The target was a DUF2325 domain-containing protein.

Target sequence: MSVVIIGGNDRMISEYKQICKEYQCKAKVFTQMPGNLKGQIGNPDLLVLFTSTVSHKMINSALKEASKKNLSIARCHSASSTALKSILSDHFIVS

Starting antibody Fv, numbered sequentially along each chain: VH: QVQLQESGPGLVAPSQSLSITCTVSGFSLRKSEINWVRQPPGKGLEWLGMITPAGRTYYNSALKSRLSISKDNSKSQVFLKMNSLHTDDTARYYCARTNVLSPDYWGQGTTVTVSS VL: DIVLTQSPASLSASVGETVTITCRASGNIYYDLAWYQQKQGKSPQLLVYYASILEDGVPSRFSGSGSGTQYSLKINSLQPDDFGSYYCQHDYTFPYTFGGGTKLEIK

Folding the sequences together gives this model.
Amino acid sequence: MSVVIIGGNDRMISEYKQICKEYQCKAKVFTQMPGNLKGQIGNPDLLVLFTSTVSHKMINSALKEASKKNLSIARCHSASSTALKSILSDHFIVS
Amino acid sequence: QVQLQESGPGLVAPSQSLSITCTVSGFSLRKSEINWVRQPPGKGLEWLGMITPAGRTYYNSALKSRLSISKDNSKSQVFLKMNSLHTDDTARYYCARTNVLSPDYWGQGTTVTVSS
Amino acid sequence: DIVLTQSPASLSASVGETVTITCRASGNIYYDLAWYQQKQGKSPQLLVYYASILEDGVPSRFSGSGSGTQYSLKINSLQPDDFGSYYCQHDYTFPYTFGGGTKLEIK
């Protein structure tokens, strides 16, 4: 299972990856919007958008790209560990 | 081609239970969020609840003590159950799939009338 | 629970006119707002999600805007096919809720 996370806190990247690992997911984290959004997003099993840390324009671009690729998407205003765990529990079964 | 179709009892007596099945095709139910929405005659839309890809459920606050949503991924079916029916529960009931962030594919709905 | 207040409840307009429907949320919903069109006897159809992104196949004369607690749907150059009911819905936090609806009628 693969997860791409856009946004969040730079200091939490390792924690985000560890949380995803608990759900059998390998995470790629971009705490700021990547310059090549289409290429960097790829085709993950879930795209997570932490909207409080990126601009509305960048979120719109990510949503449009995810729609073109028919990706599963979750967004949350909060970028906390609790928010990520809740998102992953909605999409994946804990091992 | 994405399709959702609701199937329900039509007429139900007060105090009984309602069961509606949403049968889906053209997409993976396992990966999908499915919402239930109802519309009383001549009135607006009311969100009832939803089931996540992993099977977690969320409900309308006023109705949650009477609602149950479940699914069977192998049958491509989502189930809505509502207990202790009142005449106010008369409505057209819809299931809808979330594509990006919002429900974009809706069934045609099924009318349930709660009457003696 | 977040309450969505739509206005107006009903609106009469002529083909070719531009109309605006508003949706006010009782708390900040951070762009998590969708707009639906429902023609009589039909299922709702998604027009706009995330406040301003048009669903595929929706004509560009529809546009959504807003932020915080105030959101709008604008329809430029009304066509005969645009008459019907319009609903806003938030998907910010559970429970999700709909606005009360706006009926758009031909003048």

All structures and binding effects described here were predicted by computation, and none was measured in a laboratory.

## Candidate 1: VH E33I

VH E33I outperformed the starting design in silico and became the running best. Neither the original glutamate nor the new isoleucine at this CDR-H1 position kept a steady contact with the target, so the contacts did not explain the gain. Replacing a negative charge with a hydrophobic side chain may have acted indirectly.

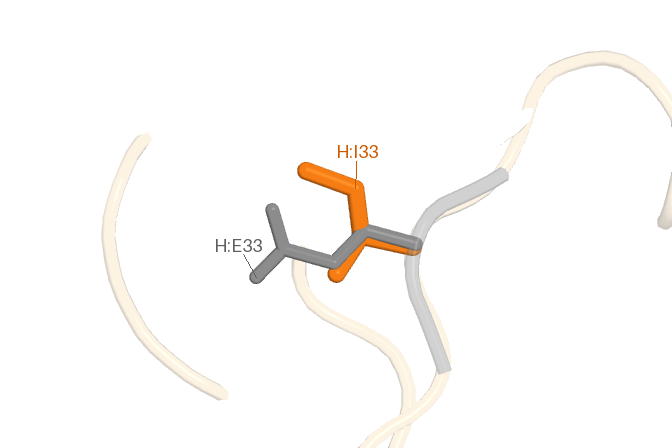
VH E33I, with the old side chain in gray and the new one in orange; target residues, blue in close-ups, were too distant to draw here. Throughout, dashed lines are the polar contacts of just the one model drawn; the discussion ignores those that don't recur across predictions.

## Candidate 2: VH N99Q + VL Y30F

VH N99Q + VL Y30F was predicted to be neutral and was not kept. In CDR-H3, VH Asn99 had only grazed target Asn70, whereas glutamine, longer by a methylene, formed a hydrogen bond to it. In CDR-L1, VL Phe30 lay against target His77 as the tyrosine had. A new hydrogen bond need not bring a net gain, since both partners must give up bonds to water.

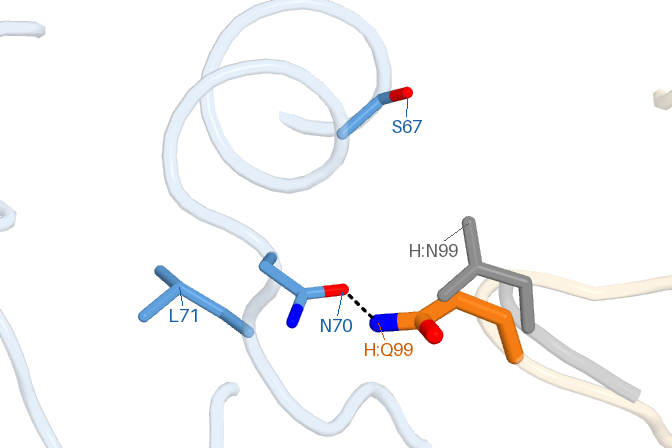
VH N99Q with target Ser67, Asn70 and Leu71.

## Candidate 3: VL I53V + D91G

Computed binding went up with VL I53V + D91G, and both mutations were carried forward. In CDR-L2, the smaller VL Val53 stayed against Asn60 and Lys64 on a target helix but no longer reached Leu63. In CDR-L3, VL Gly91 made a backbone hydrogen bond to target Arg75, a bond that Asp91 had made in the starting design but not in the running best.

Elsewhere, VL Ser52 gained a hydrogen bond to target Asn60, and the backbones of VH Leu101 and VL Leu54 bonded to target Arg75 and Lys64, respectively. VL Asp32 stopped packing against target Arg75 but kept its salt bridge. Smaller residues may have let the loops settle differently, although neither mutation could be credited alone.

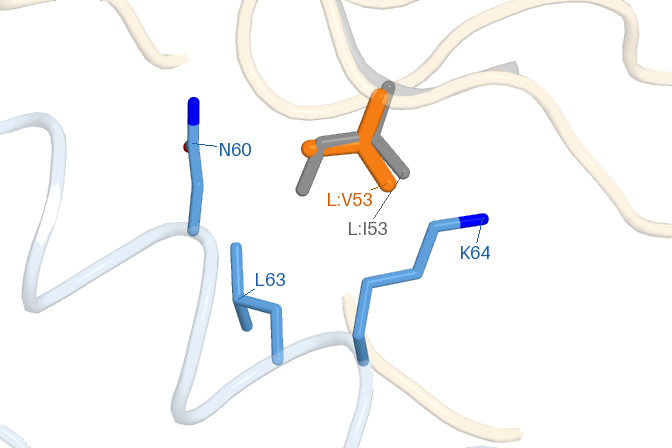
VL I53V with target Asn60, Leu63 and Lys64.

## Candidate 4: VH R30T

VH R30T scored about level with the running best and was set aside. Neither arginine nor threonine at this CDR-H1 position engaged the target steadily. The backbone of VH Lys31 gained a hydrogen bond to target Ser72, while that of VL Leu54 lost its bond to target Lys64, changes that may have offset each other.

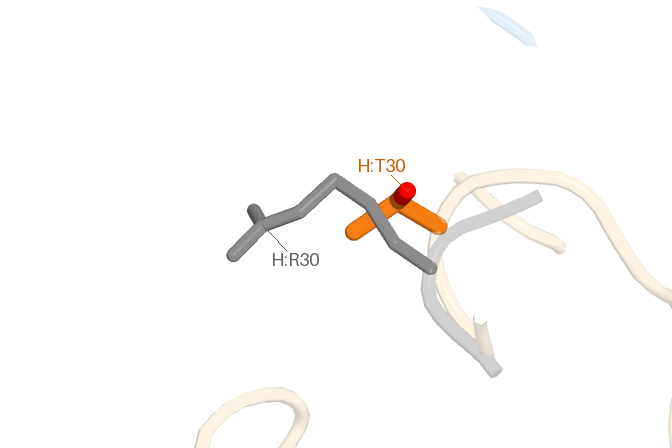
VH R30T, with no target residue near enough to draw.

## Candidate 5: VH A54Y + R56N

The candidate carrying VH A54Y + R56N was predicted to bind far more weakly and was discarded. In CDR-H2, VH Ala54 had nestled against target Asp90, His91 and Phe92, with a hydrogen bond between its backbone and that of Asp90. Tyrosine preserved these contacts and also reached target Ile93.

VH Arg56 had formed a salt bridge with target Asp90, rested on Ser89 and bonded to the Ser86 backbone. Asparagine instead packed against target Asp90 and hydrogen-bonded to it and to the Ser89 backbone. VL Ser52 also lost its bond to target Asn60. The cost could have come from the bulky ring, the lost charge pair or their combination.

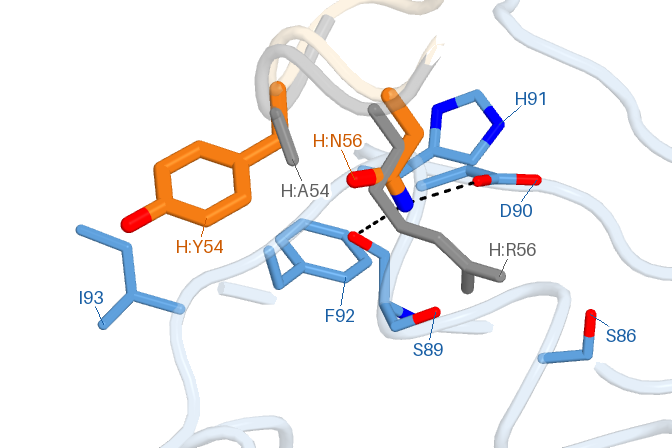
VH A54Y + R56N with target Ser86, Ser89, Asp90, His91, Phe92 and Ile93.

## Candidate 6: VH T52S + VL Y92V

VH T52S + VL Y92V left computed binding essentially unchanged, so the running best stood. In CDR-H2, VH Ser52 retained threonine's packing against target Asp90 and its hydrogen bond to that residue's backbone, as might be expected of side chains that share a hydroxyl. In CDR-L3, VL Val92 lost the tyrosine's contact with target His77, suggesting that this contact was dispensable.

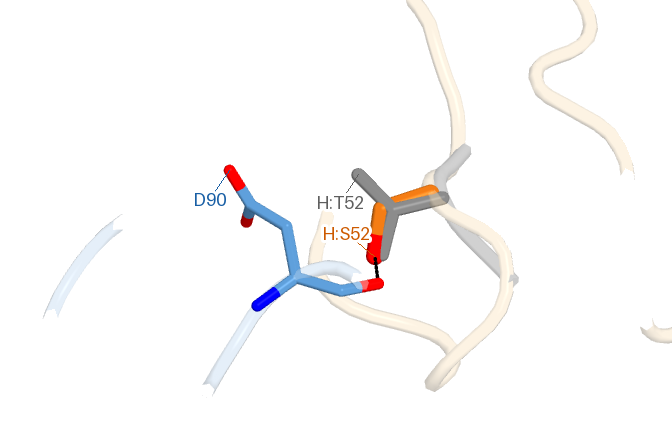
VH T52S with target Asp90.

## Candidate 7: VL Y30T + D32Y

VL Y30T + D32Y scored far below the running best and was dropped. Within CDR-L1, VL Thr30 still touched target His77, but VL Tyr32 gave up the aspartate's salt bridge with target Arg75. It instead packed against target Thr51 and Arg75 and hydrogen-bonded to Thr51 and the His77 backbone. VH Leu101 also lost its backbone bond to target Arg75. The new contacts plausibly failed to replace the charge pairing, though losing the ring at VL position 30 may have contributed.

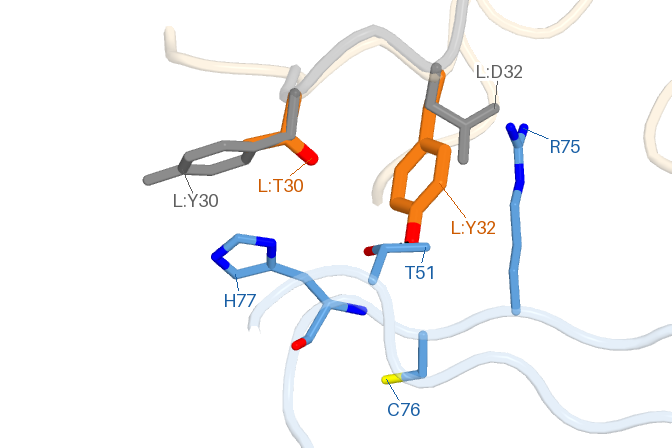
VL Y30T + D32Y with target Thr51, Arg75, Cys76 and His77.

## Candidate 8: VH D104A + VL S52D

VH D104A + VL S52D was predicted to be beneficial, and the pair joined the running best. In CDR-L2, VL Asp52 kept serine's hydrogen bond to target Asn60 and added both a hydrogen bond and packing with His56. A carboxylate is well suited to accepting bonds from these residues, which lay a helical turn apart.

VH position 104, in CDR-H3, had no lasting target contact before or after. Meanwhile, VH Val100 gained contact with target Leu63, and VL Leu54 lost its backbone bond to target Lys64. VL Asp52 offered the more visible explanation, but the mutations were not tested separately.

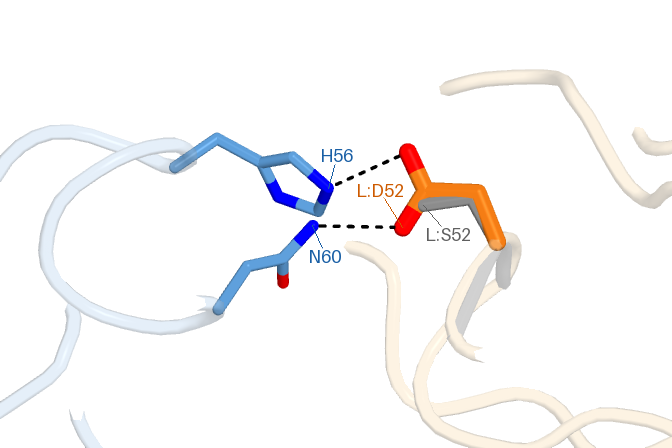
VL S52D with target His56 and Asn60.

## Candidate 9: VH I33D + VL Y49W

VH I33D + VL Y49W underperformed in silico and was not adopted. VH Ile33 had by now been brushing target His91, whereas aspartate made no steady contact. The framework residue VL Tyr49 lay against target Leu63, as did the larger tryptophan, but VH Val100 lost its own contact with that leucine. Crowding by tryptophan was one possible cause. Another was the return of an acid to VH position 33, which would agree with candidate 1.

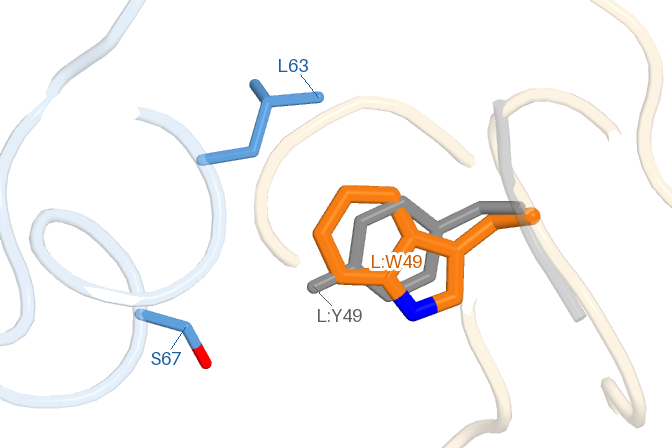
VL Y49W with target Leu63 and Ser67.

## Candidate 10: VL G91A

With VL G91A, predicted binding stayed about the same, and glycine was retained. VL Ala91 made the same backbone hydrogen bond to target Arg75. Such a bond needs no particular side chain as long as the loop keeps its shape, and there was apparently room for a methyl group.

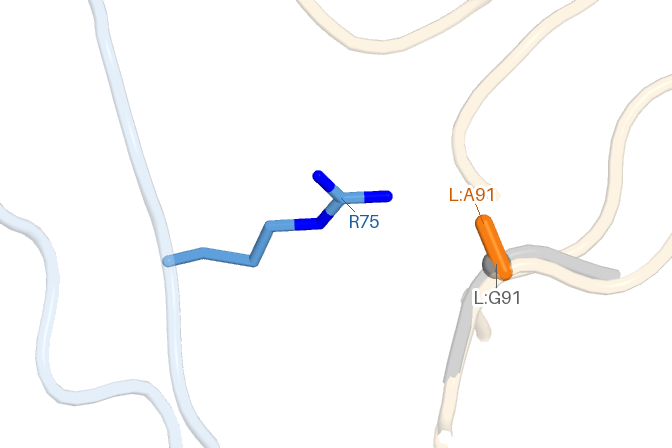
VL G91A with target Arg75.

## Candidate 11: VL Y30F + Y50K

Computed binding went down sharply with VL Y30F + Y50K, and the pair was rejected. VL Tyr30 had rested on target His77, and VL Tyr50, in CDR-L2, had covered His56, Ile59 and Leu63 along the target helix. The mutant could not be placed reliably on the target, so its contacts were unknown. Because Y30F had been tolerated in candidate 2, suspicion fell on Y50K, which offered a flexible, charged side chain to a largely hydrophobic patch.

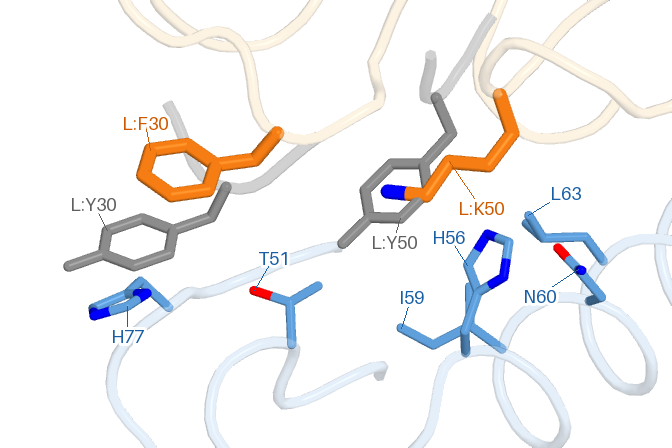
VL Y30F + Y50K with target Thr51, His56, Ile59, Asn60, Leu63 and His77.

## Candidate 12: VH L101T

VH L101T performed on a par with the running best in silico, and leucine stayed. Both residues at this CDR-H3 position packed against target Leu63 and Arg75 and bonded to Arg75 through their backbone. The smaller, more polar threonine seemed sufficient, implying that leucine's full hydrophobic bulk was not required.

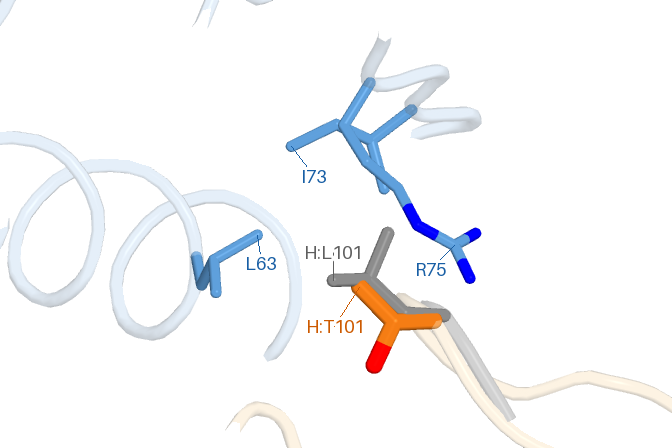
VH L101T with target Leu63, Ile73 and Arg75.

## Candidate 13: VH V100F + VL Y31F

VH V100F + VL Y31F was predicted to be deleterious and was left behind. In CDR-H3, VH Val100 had fitted against Leu63 and Ser67 of the target helix and Ile73 of a target strand. Phenylalanine kept the latter two but exchanged Leu63 for Ala66. In CDR-L1, VL Phe31 preserved the tyrosine's contact with target His56. A poorer fit of the large ring in CDR-H3 seemed likely, although a cost from the missing VL hydroxyl could not be excluded.

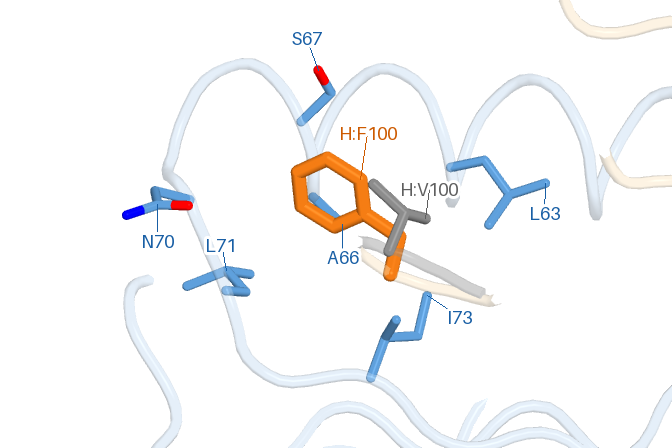
VH V100F with target Leu63, Ala66, Ser67 and Ile73 among its neighbors.

## Candidate 14: VH R56S

VH R56S was predicted to be neutral, and arginine remained. VH Ser56 hydrogen-bonded to target Asp90 but gave up the salt bridge, along with the contacts to target Ser86 and Ser89. This put candidate 5 in a new light: if the salt bridge was expendable, that large drop more likely arose from VH Tyr54, or from something particular to asparagine or the combination.

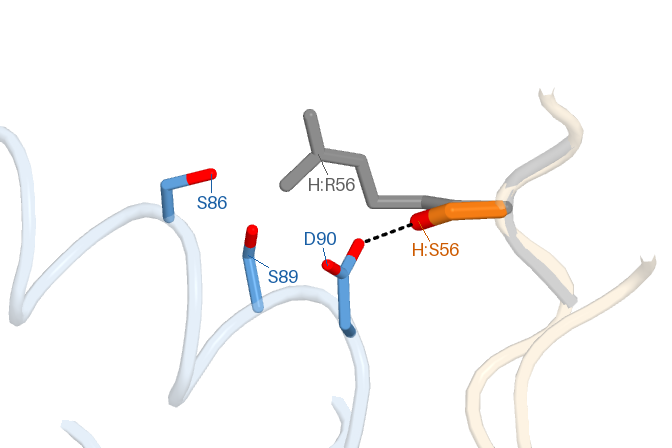
VH R56S with target Ser86, Ser89 and Asp90.

## Candidate 15: VL D32W

VL D32W underperformed the running best by a wide margin in silico and was not kept. Tryptophan replaced the salt bridge to target Arg75 with packing against Thr51, Leu63 and Arg75. VH Leu101 lost target Leu63 and its backbone bond to Arg75 while picking up Ile73 and Ala74, and VH Arg56 gained packing with target Asp90.

This single mutation echoed candidate 7. In both, an aromatic residue at VL position 32 removed the charge pair and disturbed CDR-H3, so lost charge and added bulk may each have mattered.

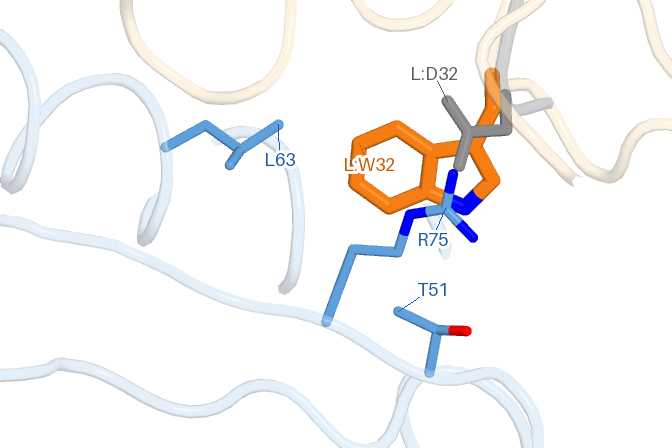
VL D32W with target Thr51, Leu63 and Arg75.

## Candidate 16: VH Y58F + VL V53N

Computed binding hardly moved with VH Y58F + VL V53N, and neither mutation was taken up. In CDR-H2, VH Phe58 still leaned on target Asp90 but lacked tyrosine's hydrogen bond to it. VL Asn53 traded valine's packing against target Asn60 and Lys64 for a hydrogen bond to Asn60. Either both changes were mild or their effects cancelled.

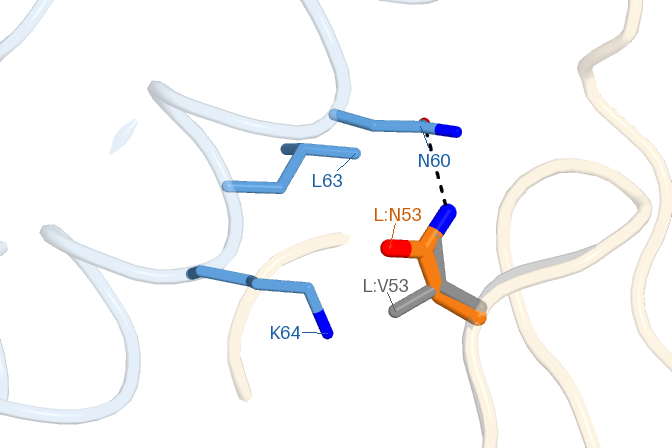
VL V53N with target Asn60, Leu63 and Lys64.

## The final design

The overall best was candidate 8, which carried VH E33I + D104A and VL S52D + I53V + D91G. It scored far above the starting design, and its interface was predicted with confidence.

Final sequence: VH: QVQLQESGPGLVAPSQSLSITCTVSGFSLRKSIINWVRQPPGKGLEWLGMITPAGRTYYNSALKSRLSISKDNSKSQVFLKMNSLHTDDTARYYCARTNVLSPAYWGQGTTVTVSS VL: DIVLTQSPASLSASVGETVTITCRASGNIYYDLAWYQQKQGKSPQLLVYYADVLEDGVPSRFSGSGSGTQYSLKINSLQPDDFGSYYCQHGYTFPYTFGGGTKLEIK

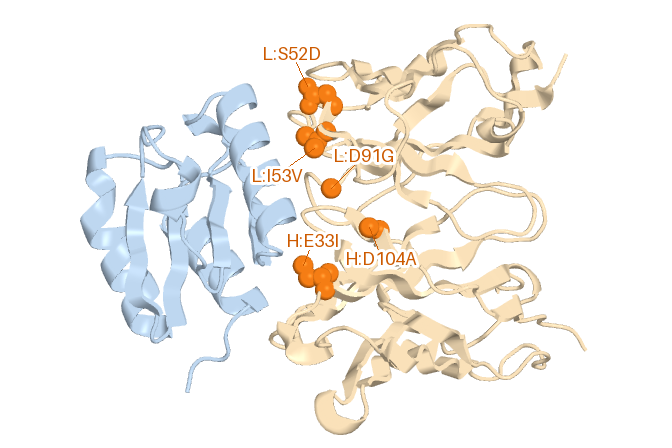
The final complex, with the target in pale blue, the binder in pale orange and the side chains that differed from the start as orange spheres.

## What this target wanted from a binder

Around target Arg75, the predictions favored a compact acid, VL Asp32, supported by backbone hydrogen bonds from VL position 91 and VH position 101. Glycine or alanine served at the former, and leucine or threonine at the latter.

Along the target helix from His56 to Ser67, they favored an aromatic VL Tyr50, a small hydrophobic VH Val100 and a hydrogen-bond acceptor in VL Asp52, though the evidence for each came from paired mutations. Around target Asp90, the favored designs kept a small VH Ala54 and a hydroxyl at VH position 52, while VH position 56 accepted arginine or serine. At the margin, VH position 33 did better with isoleucine than with glutamate.

The predictions argued most directly against a large aromatic residue at VL position 32. With less certainty, they also disfavored lysine at VL position 50 and extra bulk at VH positions 54 and 100 or VL position 49. Overall, they favored preserving the charge pair with target Arg75 and a close fit around it over adding contacts with larger side chains.